The target, a sigma-70 family RNA polymerase sigma factor from Paenibacillus: MEEWYFLIRRPFHDLDTTVQKLVYDSYYQFVYRDINLILHDHALVEDVIQNAFIKLISKGPTLCSDNNLPAWIKLVTRNTALDYLKKIKKERILIRKSLIKIRNDEFSEISVTSEVESKWRNEMLHEAITELKISYQILIYLYYLEYKSYKEICQELHITEGALAKRMARARKKLLQIFLDKCGKQ

The starting design, a 66-residue minibinder: MRRRARRRRRRLRRRLRRKGKDNFDLNIFLDLYDEAVEDGDFSDEARRLMEKLAEQVEKELEEKLR

Computed backbone of the complex, before any changes:
Amino acid sequence: MEEWYFLIRRPFHDLDTTVQKLVYDSYYQFVYRDINLILHDHALVEDVIQNAFIKLISKGPTLCSDNNLPAWIKLVTRNTALDYLKKIKKERILIRKSLIKIRNDEFSEISVTSEVESKWRNEMLHEAITELKISYQILIYLYYLEYKSYKEICQELHITEGALAKRMARARKKLLQIFLDKCGKQ
Amino acid sequence: MRRRARRRRRRLRRRLRRKGKDNFDLNIFLDLYDEAVEDGDFSDEARRLMEKLAEQVEKELEEKLR
Repeated sequence: MEEWYFLIRRPFHDLDTTVQKLVYDSYYQFVYRDINLILHDHALVEDVIQNAFIKLISKGPTLCSDNNLPAWIKLVTRNTALDYLKKIKKERILIRKSLIKIRNDEFSEISVTSEVESKWRNEMLHEAITELKISYQILIYLYYLEYKSYKEICQELHITEGALAKRMARARKKLLQIFLDKCGKQ
Repeated sequence: MRRRARRRRRRLRRRLRRKGKDNFDLNIFLDLYDEAVEDGDFSDEARRLMEKLAEQVEKELEEKLR
């Protein structure tokens, strides 16, 4: 079976159109689940995957090594998704702060739907995760996004299950503190 | 007891994974709620917010399983 990610290192526009479609479709299937778990919005997932692909085909030919191509592809795509969340949060935080101000006004009624509140909740969570130190972010993604067991994480990070349990508890506590601060609660 | 709630959440997560309907955000929020309840460093107002969010999250998980 050919590994399509080596074709990202070729000048993409020199590839036959059929090969271009195969590479994009393979890439899409490779990253879709990870990005959908971050964004929870199919339209945003489509936009992120397309924008990240443009970055990949632009930078792929300049890579120094073929090692870690799948990891690099996932990293670029995930970072693009997180950048989209930051941009969207900036705009939606301003709107949400206006709605929270109206809701906290003694003369105003709250009109935010549960669907809008759920999206803002998820966006604030993702922003809070990016504010964690890197070691905590890794633990959160390995456990909640990649569904690795504590045993699997311990093997990857070369730590005991007791140490992992303590680090996960600290990571969740810090995440909760940052999340509540963004919600205006402390 | 929280043991029964944790077992129910674990079953929901397994069913969602089998159907390819994972929810990273919802799973984290349920664990953050447990953290807020168990840790005395968080205010009653923060705890009430997390309770409300956890109820929403549980409804969302159940809807995904239908």

The site is a mostly helical surface near the target's C-terminus. It offers hydrophobic side chains such as L125, Y144, L176, F179 and L180, bordered by the positively charged R121, R172 and K173. The binder meets it mainly with its second and third helices and the loop between them. All structures and changes in binding here are computed by a model that judges predicted interfaces, and none is measured.

## Step 1: L49F

The binder's L49, in helix 3, rests against the target's C183. With phenylalanine in its place, the design comes out ahead in the prediction and becomes the best design so far. The binder shifts on the target, and F49 reaches L180 and K185 as well as C183. The larger ring probably covers more nonpolar surface at this end of the site.

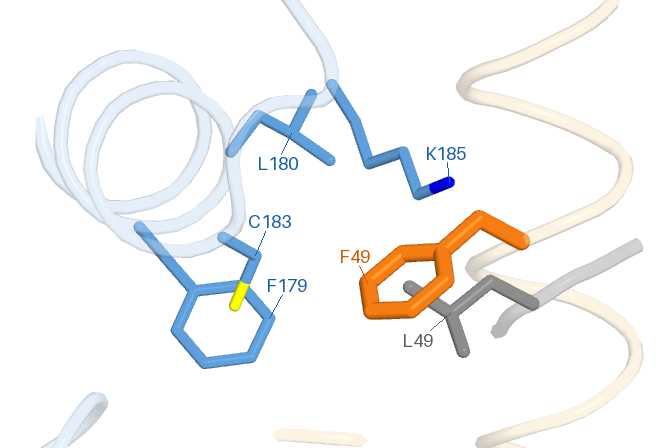
L49F beside target residues F179, L180, C183 and K185, with the old side chain in gray, the new one in orange and the target in blue. These views use one predicted model apiece and draw its polar contacts as dashes; the text goes by what most predictions agree on, which may be fewer bonds.

## Step 2: R17K and L32D

R17 in helix 1 touches the target's Y147, while L32 in helix 2 sits against R172, L175 and L176. The double mutant is expected to be a far weaker binder and is dropped. The model cannot place it with confidence, so there are no new contacts to read. L32D is the likelier culprit, since burying a charge against leucines is costly, but neither mutation is tested alone.

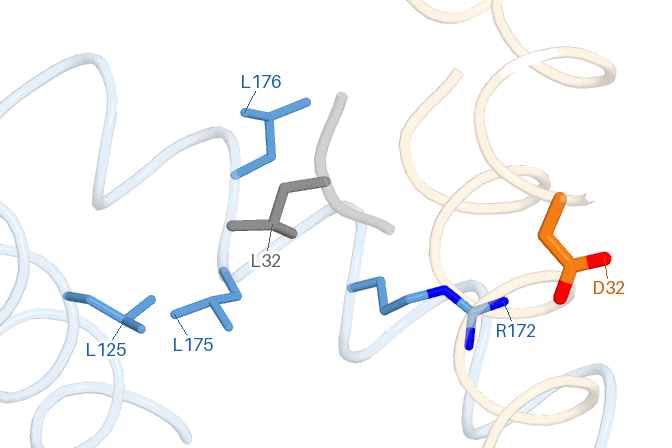
L32D, with the variant laid onto the earlier design's pose, near target residues L125, R172, L175 and L176.

## Step 3: E35Q and E60R

E35 in helix 2 lies against the target's R172, K173 and L176, forming a salt bridge with R172. E60 in helix 3 hydrogen-bonds to S118 and pairs with R121. The calculation disfavors these mutations, and they are set aside. Q35 keeps the packing without the salt bridge, and R60 has no lasting contact. Putting a positive charge near R121 is a plausible cause, though the two effects cannot be separated.

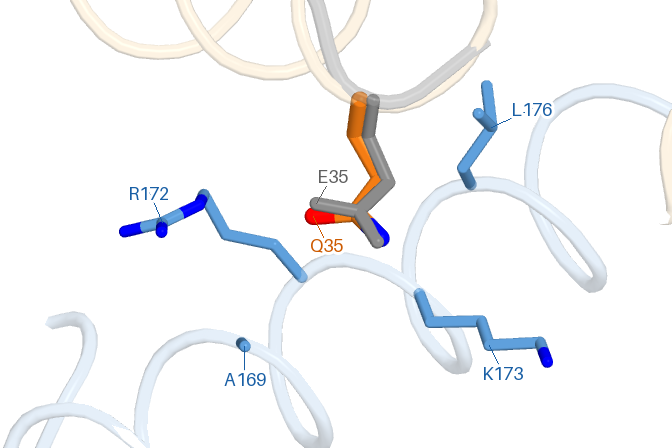
E35Q with target residues A169, R172, K173 and L176.

## Step 4: F29L and E35V

F29 in helix 2 contacts the target's R121, L125 and F179, and E35 still has its salt bridge to R172. This variant is superior by the score, so both mutations join F49 in the best design so far.

L29 and V35 touch the same residues as their predecessors, and the binder's D31 takes over the salt bridge with R172. Valine may suit L176 better than glutamate does, or leucine may fit more easily than the rigid ring. Either way, the charge at position 35 is dispensable here, which adds to the suspicion of E60R in step 3.

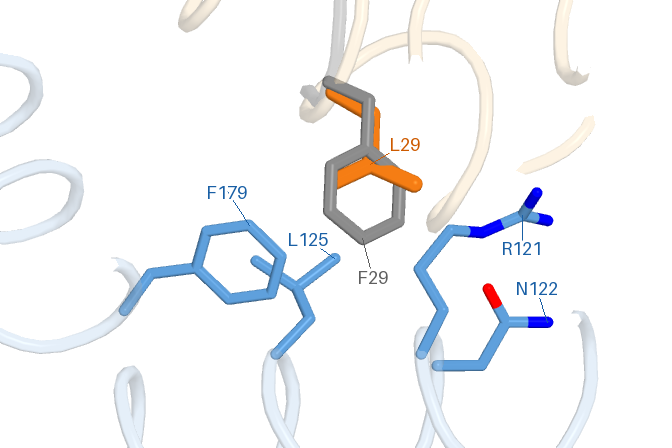
F29L among target residues R121, N122, L125 and F179.

## Step 5: D25E and I28V

In helix 2, D25 hydrogen-bonds to the target's N122 and H126 and touches L125, while I28 leans on L125 and Y144. The pair is predicted to be neutral and is not kept. E25 retains the hydrogen bond to H126 but not N122, V28 keeps both neighbors, and the binder's F24 picks up H126. The site seems to accommodate these small changes in length.

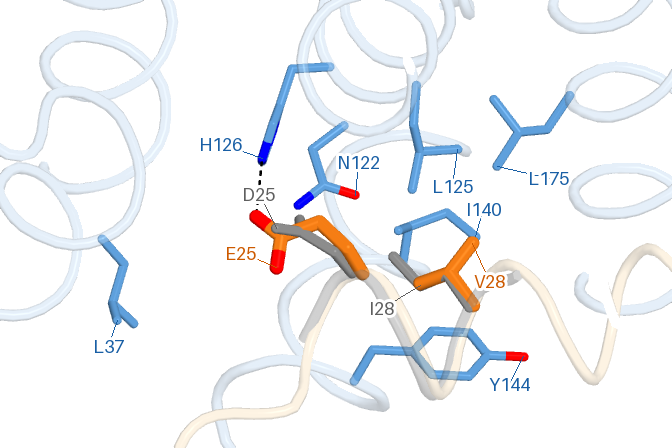
D25E and I28V with target residues including N122, L125, H126 and Y144.

## Step 6: D25E

Now D25, the partner of the target's N122 and H126, is lengthened alone. The design comes out level in the prediction and is not adopted. Again the bond to N122 goes and F24 gains H126, so either that bond is worth little or the new contact makes up for it.

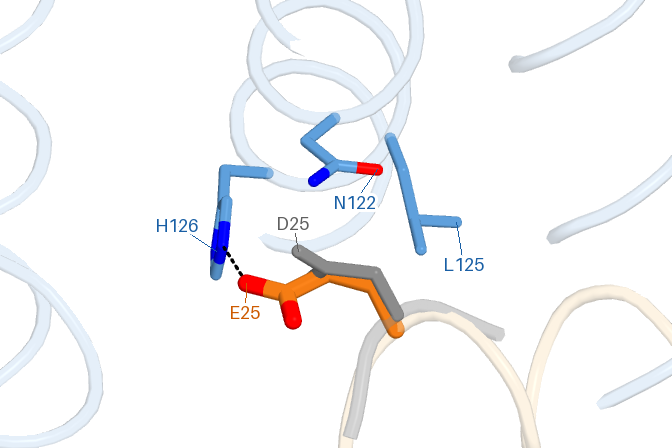
D25E facing target residues N122, L125 and H126.

## Step 7: D25E and K59R

The same mutation beside N122 and H126 is combined with one at K59, a helix 3 residue with no regular target contact. The calculation has no preference, and the best design so far stands. E25 behaves as before, and R59 also stays clear of the target, as might be expected of a like-for-like swap outside the interface.

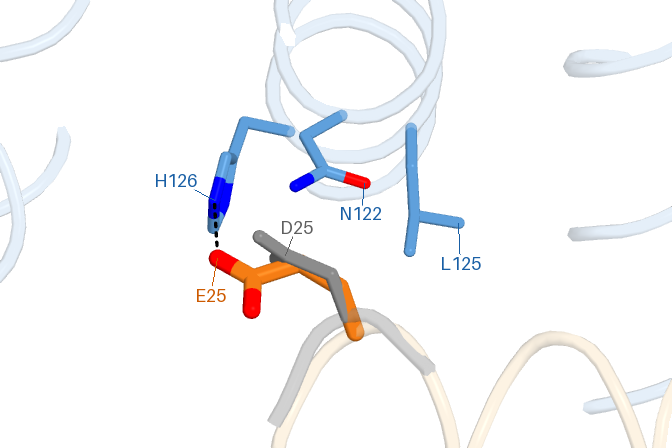
D25E next to target residues N122, L125 and H126.

## Step 8: F42L

F42, in the loop between helices 2 and 3, spans the target's K173, L176, Q177 and L180. The leucine variant is expected to bind about as well and is left behind. L42 touches only L180, the binder's D39 loses K173, and D41 no longer packs against that lysine. The contacts do not explain why so much loss costs so little.

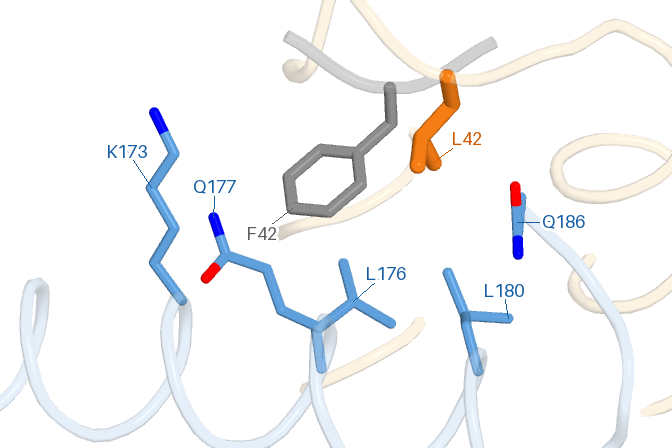
F42L with target residues K173, L176, Q177, L180 and Q186.

## Step 9: Q56M

Q56 in helix 3 only grazes the target's E117 and R121. Methionine is predicted to be neutral, so glutamine stays. M56 is just as peripheral, probably too far out for a greasier side chain to help. Elsewhere, R17 gains a hydrogen bond to the backbone of the target's Y147, and F24 touches H126.

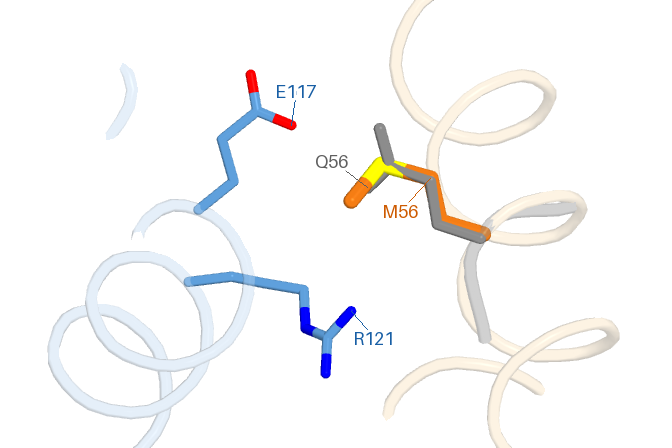
Q56M near target residues E117 and R121.

## Step 10: I28V and G40D

I28 sits against the target's L125 and Y144, whereas the loop residue G40 has no consistent partner. The variant is neither superior nor inferior by the score and is not carried forward. V28 holds the same contacts and D40 finds none, which fits the outcome. The binder's D22 also trades Y147 for the target's L37.

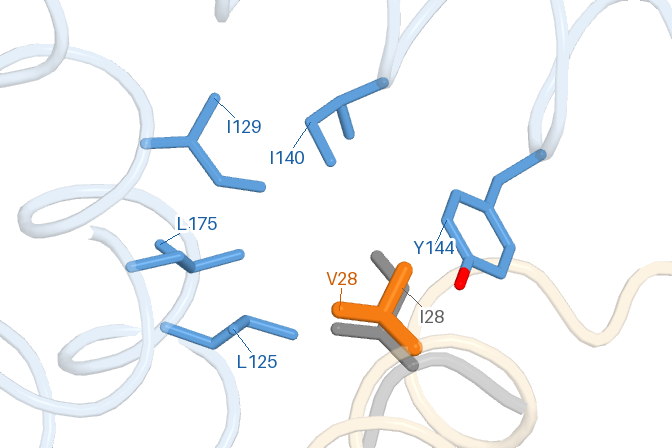
I28V with target residues L125, I129, I140, Y144 and L175.

## Step 11: D22G and D25N

The loop residue D22 touches the target's Y147, and D25 bonds to N122 and H126. The prediction is a tie, leaving the best design so far in place. G22 hydrogen-bonds to Y147 through its backbone, N25 keeps the bond to H126, and R17 reaches the target's Y143. Position 25 apparently can do its job without a negative charge.

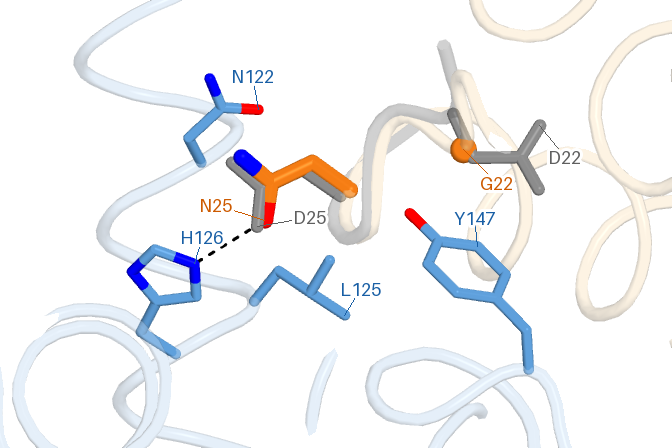
D25N and D22G with target residues N122, L125, H126 and Y147.

## Step 12: D22L and F49L

D22, beside the target's Y147, becomes leucine, and F49, against L180, C183 and K185, returns to leucine. Together they are predicted to be neutral, and neither is kept. L22 makes a backbone hydrogen bond to Y147, while L49 loses L180. Given step 1, a penalty would be unsurprising. L22 may offset it, or the ring may matter less after step 4.

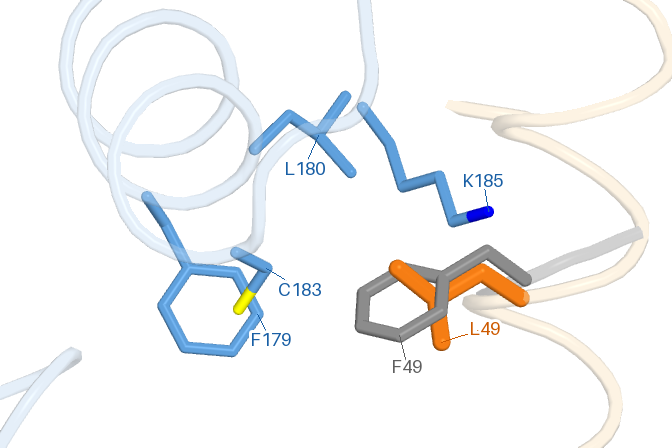
F49L beside target residues F179, L180, C183 and K185.

## Step 13: F24W and L53K

F24 in helix 2 nestles among the target's I129, I140, Y141, Y144 and L145, and L53 in helix 3 contacts R121 and F179. The calculation rates this variant about equal, so it goes no further. W24 gains H126 and loses I140, K53 loses F179, and D25 lets go of N122. The hydrophobic patch seems to have room for a larger ring, although a gain at one position could mask a loss at the other.

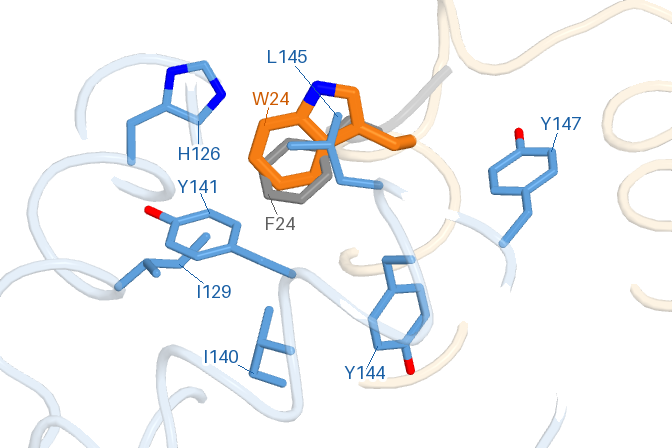
F24W among target residues H126, I129, I140, Y141, Y144, L145 and Y147.

## Step 14: I28V

Here I28, against the target's L125 and Y144, is shortened alone. Expected binding is essentially unchanged, and isoleucine stays. Valine reaches both residues, suggesting that the extra carbon contributes little.

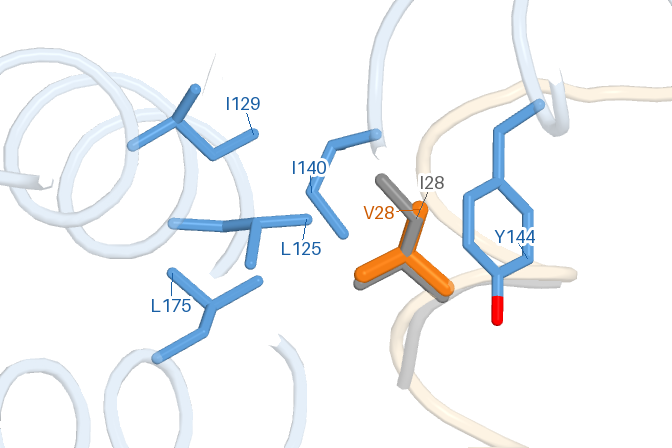
I28V surrounded by target residues L125, I129, I140, Y144 and L175.

## Step 15: D31S and D41N

D31 in helix 2 hydrogen-bonds to the target's Y144 and pairs with R172, while D41 in the loop pairs with K173. The design comes out neither ahead nor behind in the prediction and is not adopted. S31 preserves the bond to Y144, but both salt bridges disappear, and D22 slips off Y147. These charge pairs may be worth little because water competes for them at the interface's edge.

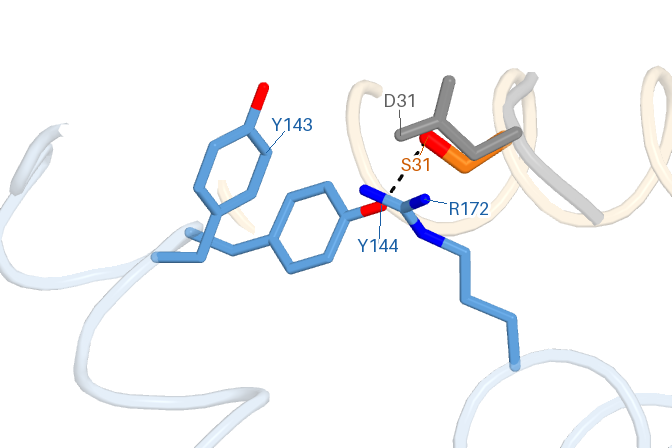
D31S with target residues Y143, Y144 and R172.

## Step 16: D22E

D22 lies against the target's Y147. Glutamate is predicted to be neutral and is not retained. E22 makes the same contact, and with glycine and leucine also tolerated in earlier pairs, this position appears undemanding.

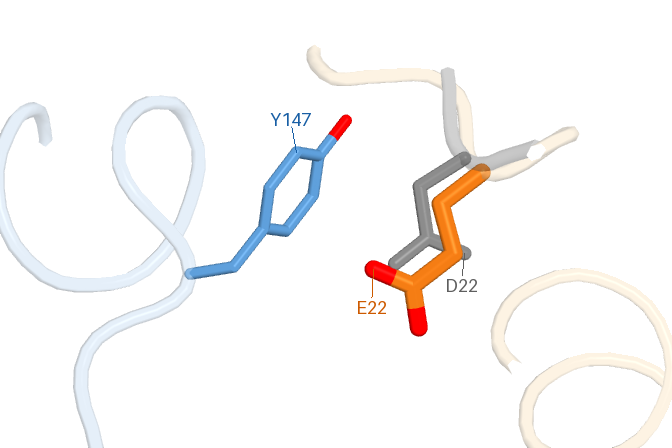
D22E beside the target's Y147.

## Step 17: I28A and A36V

I28 contacts the target's L125 and Y144, and A36, also in helix 2, just brushes L176. This pair is strongly disfavored by the calculation and is discarded. Neither new residue holds onto the target, and the binder moves, with Y33, E58 and L61 now meeting the target's L82, N79 and W72, respectively. Alanine may be too small to fill the space that valine still can, or V36 may crowd its surroundings.

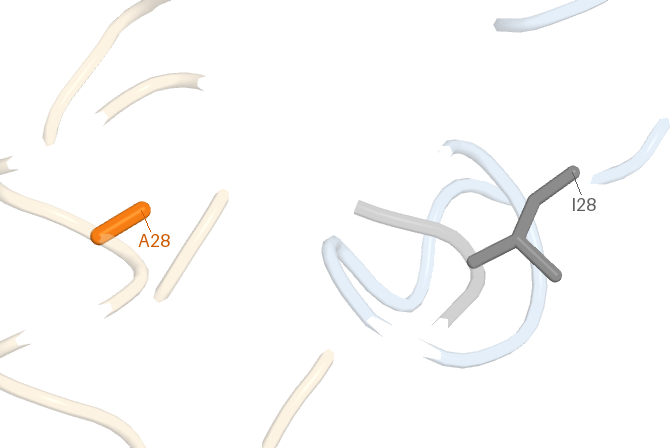
I28A, with the old binder laid onto the new pose and no target residue close enough to be drawn.

## Step 18: E45K

E45 in helix 3 forms a salt bridge with the target's K185. Reversing its charge is predicted to be neutral, so glutamate remains. K45 still touches K185 and hydrogen-bonds to the backbone of G184. Flexible side chains near the target's terminus can probably rearrange to keep like charges apart.

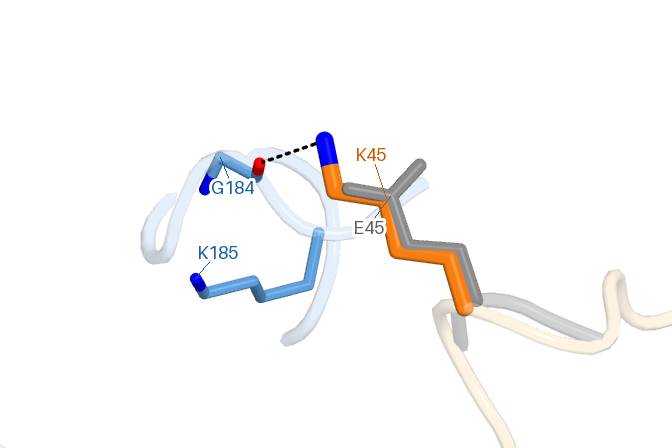
E45K with target residues G184 and K185.

## What the target wants

The best design overall comes from step 4 and carries F29L, E35V and L49F. It is expected to be a far stronger binder than the starting design, and its interface is modelled with confidence.

Its sequence: MRRRARRRRRRLRRRLRRKGKDNFDLNILLDLYDVAVEDGDFSDEARRFMEKLAEQVEKELEEKLR

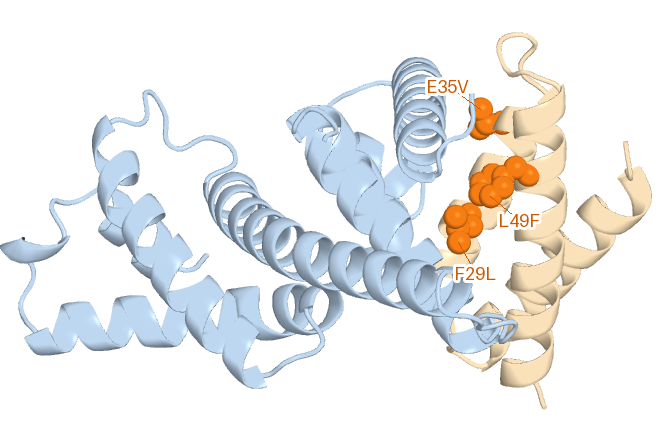
The final complex, with the target in pale blue, the binder in pale orange and the side chains that differ from the start as orange spheres.

The predictions favor a hydrophobic stripe along binder helix 2: an aromatic at 24, isoleucine or valine at 28, leucine at 32, and the pair L29 and V35. These cover the target from I129 and Y144 across L125 to L176. In helix 3, M50 lies against L176, F179 and L180, though it is never varied, and phenylalanine at 49 is favored at least in the starting background.

The polar rim is more forgiving. Position 25 accepts aspartate, glutamate or asparagine, each bonding to the target's H126, and the salt bridges from 31, 41 and 45 appear optional. E60, facing S118 and R121, is prudent to keep.

The calculations argue against a charge at 32, alanine at 28 with added bulk at 36, and arginine at 60, with the caveat that each of these warnings comes from a double mutation.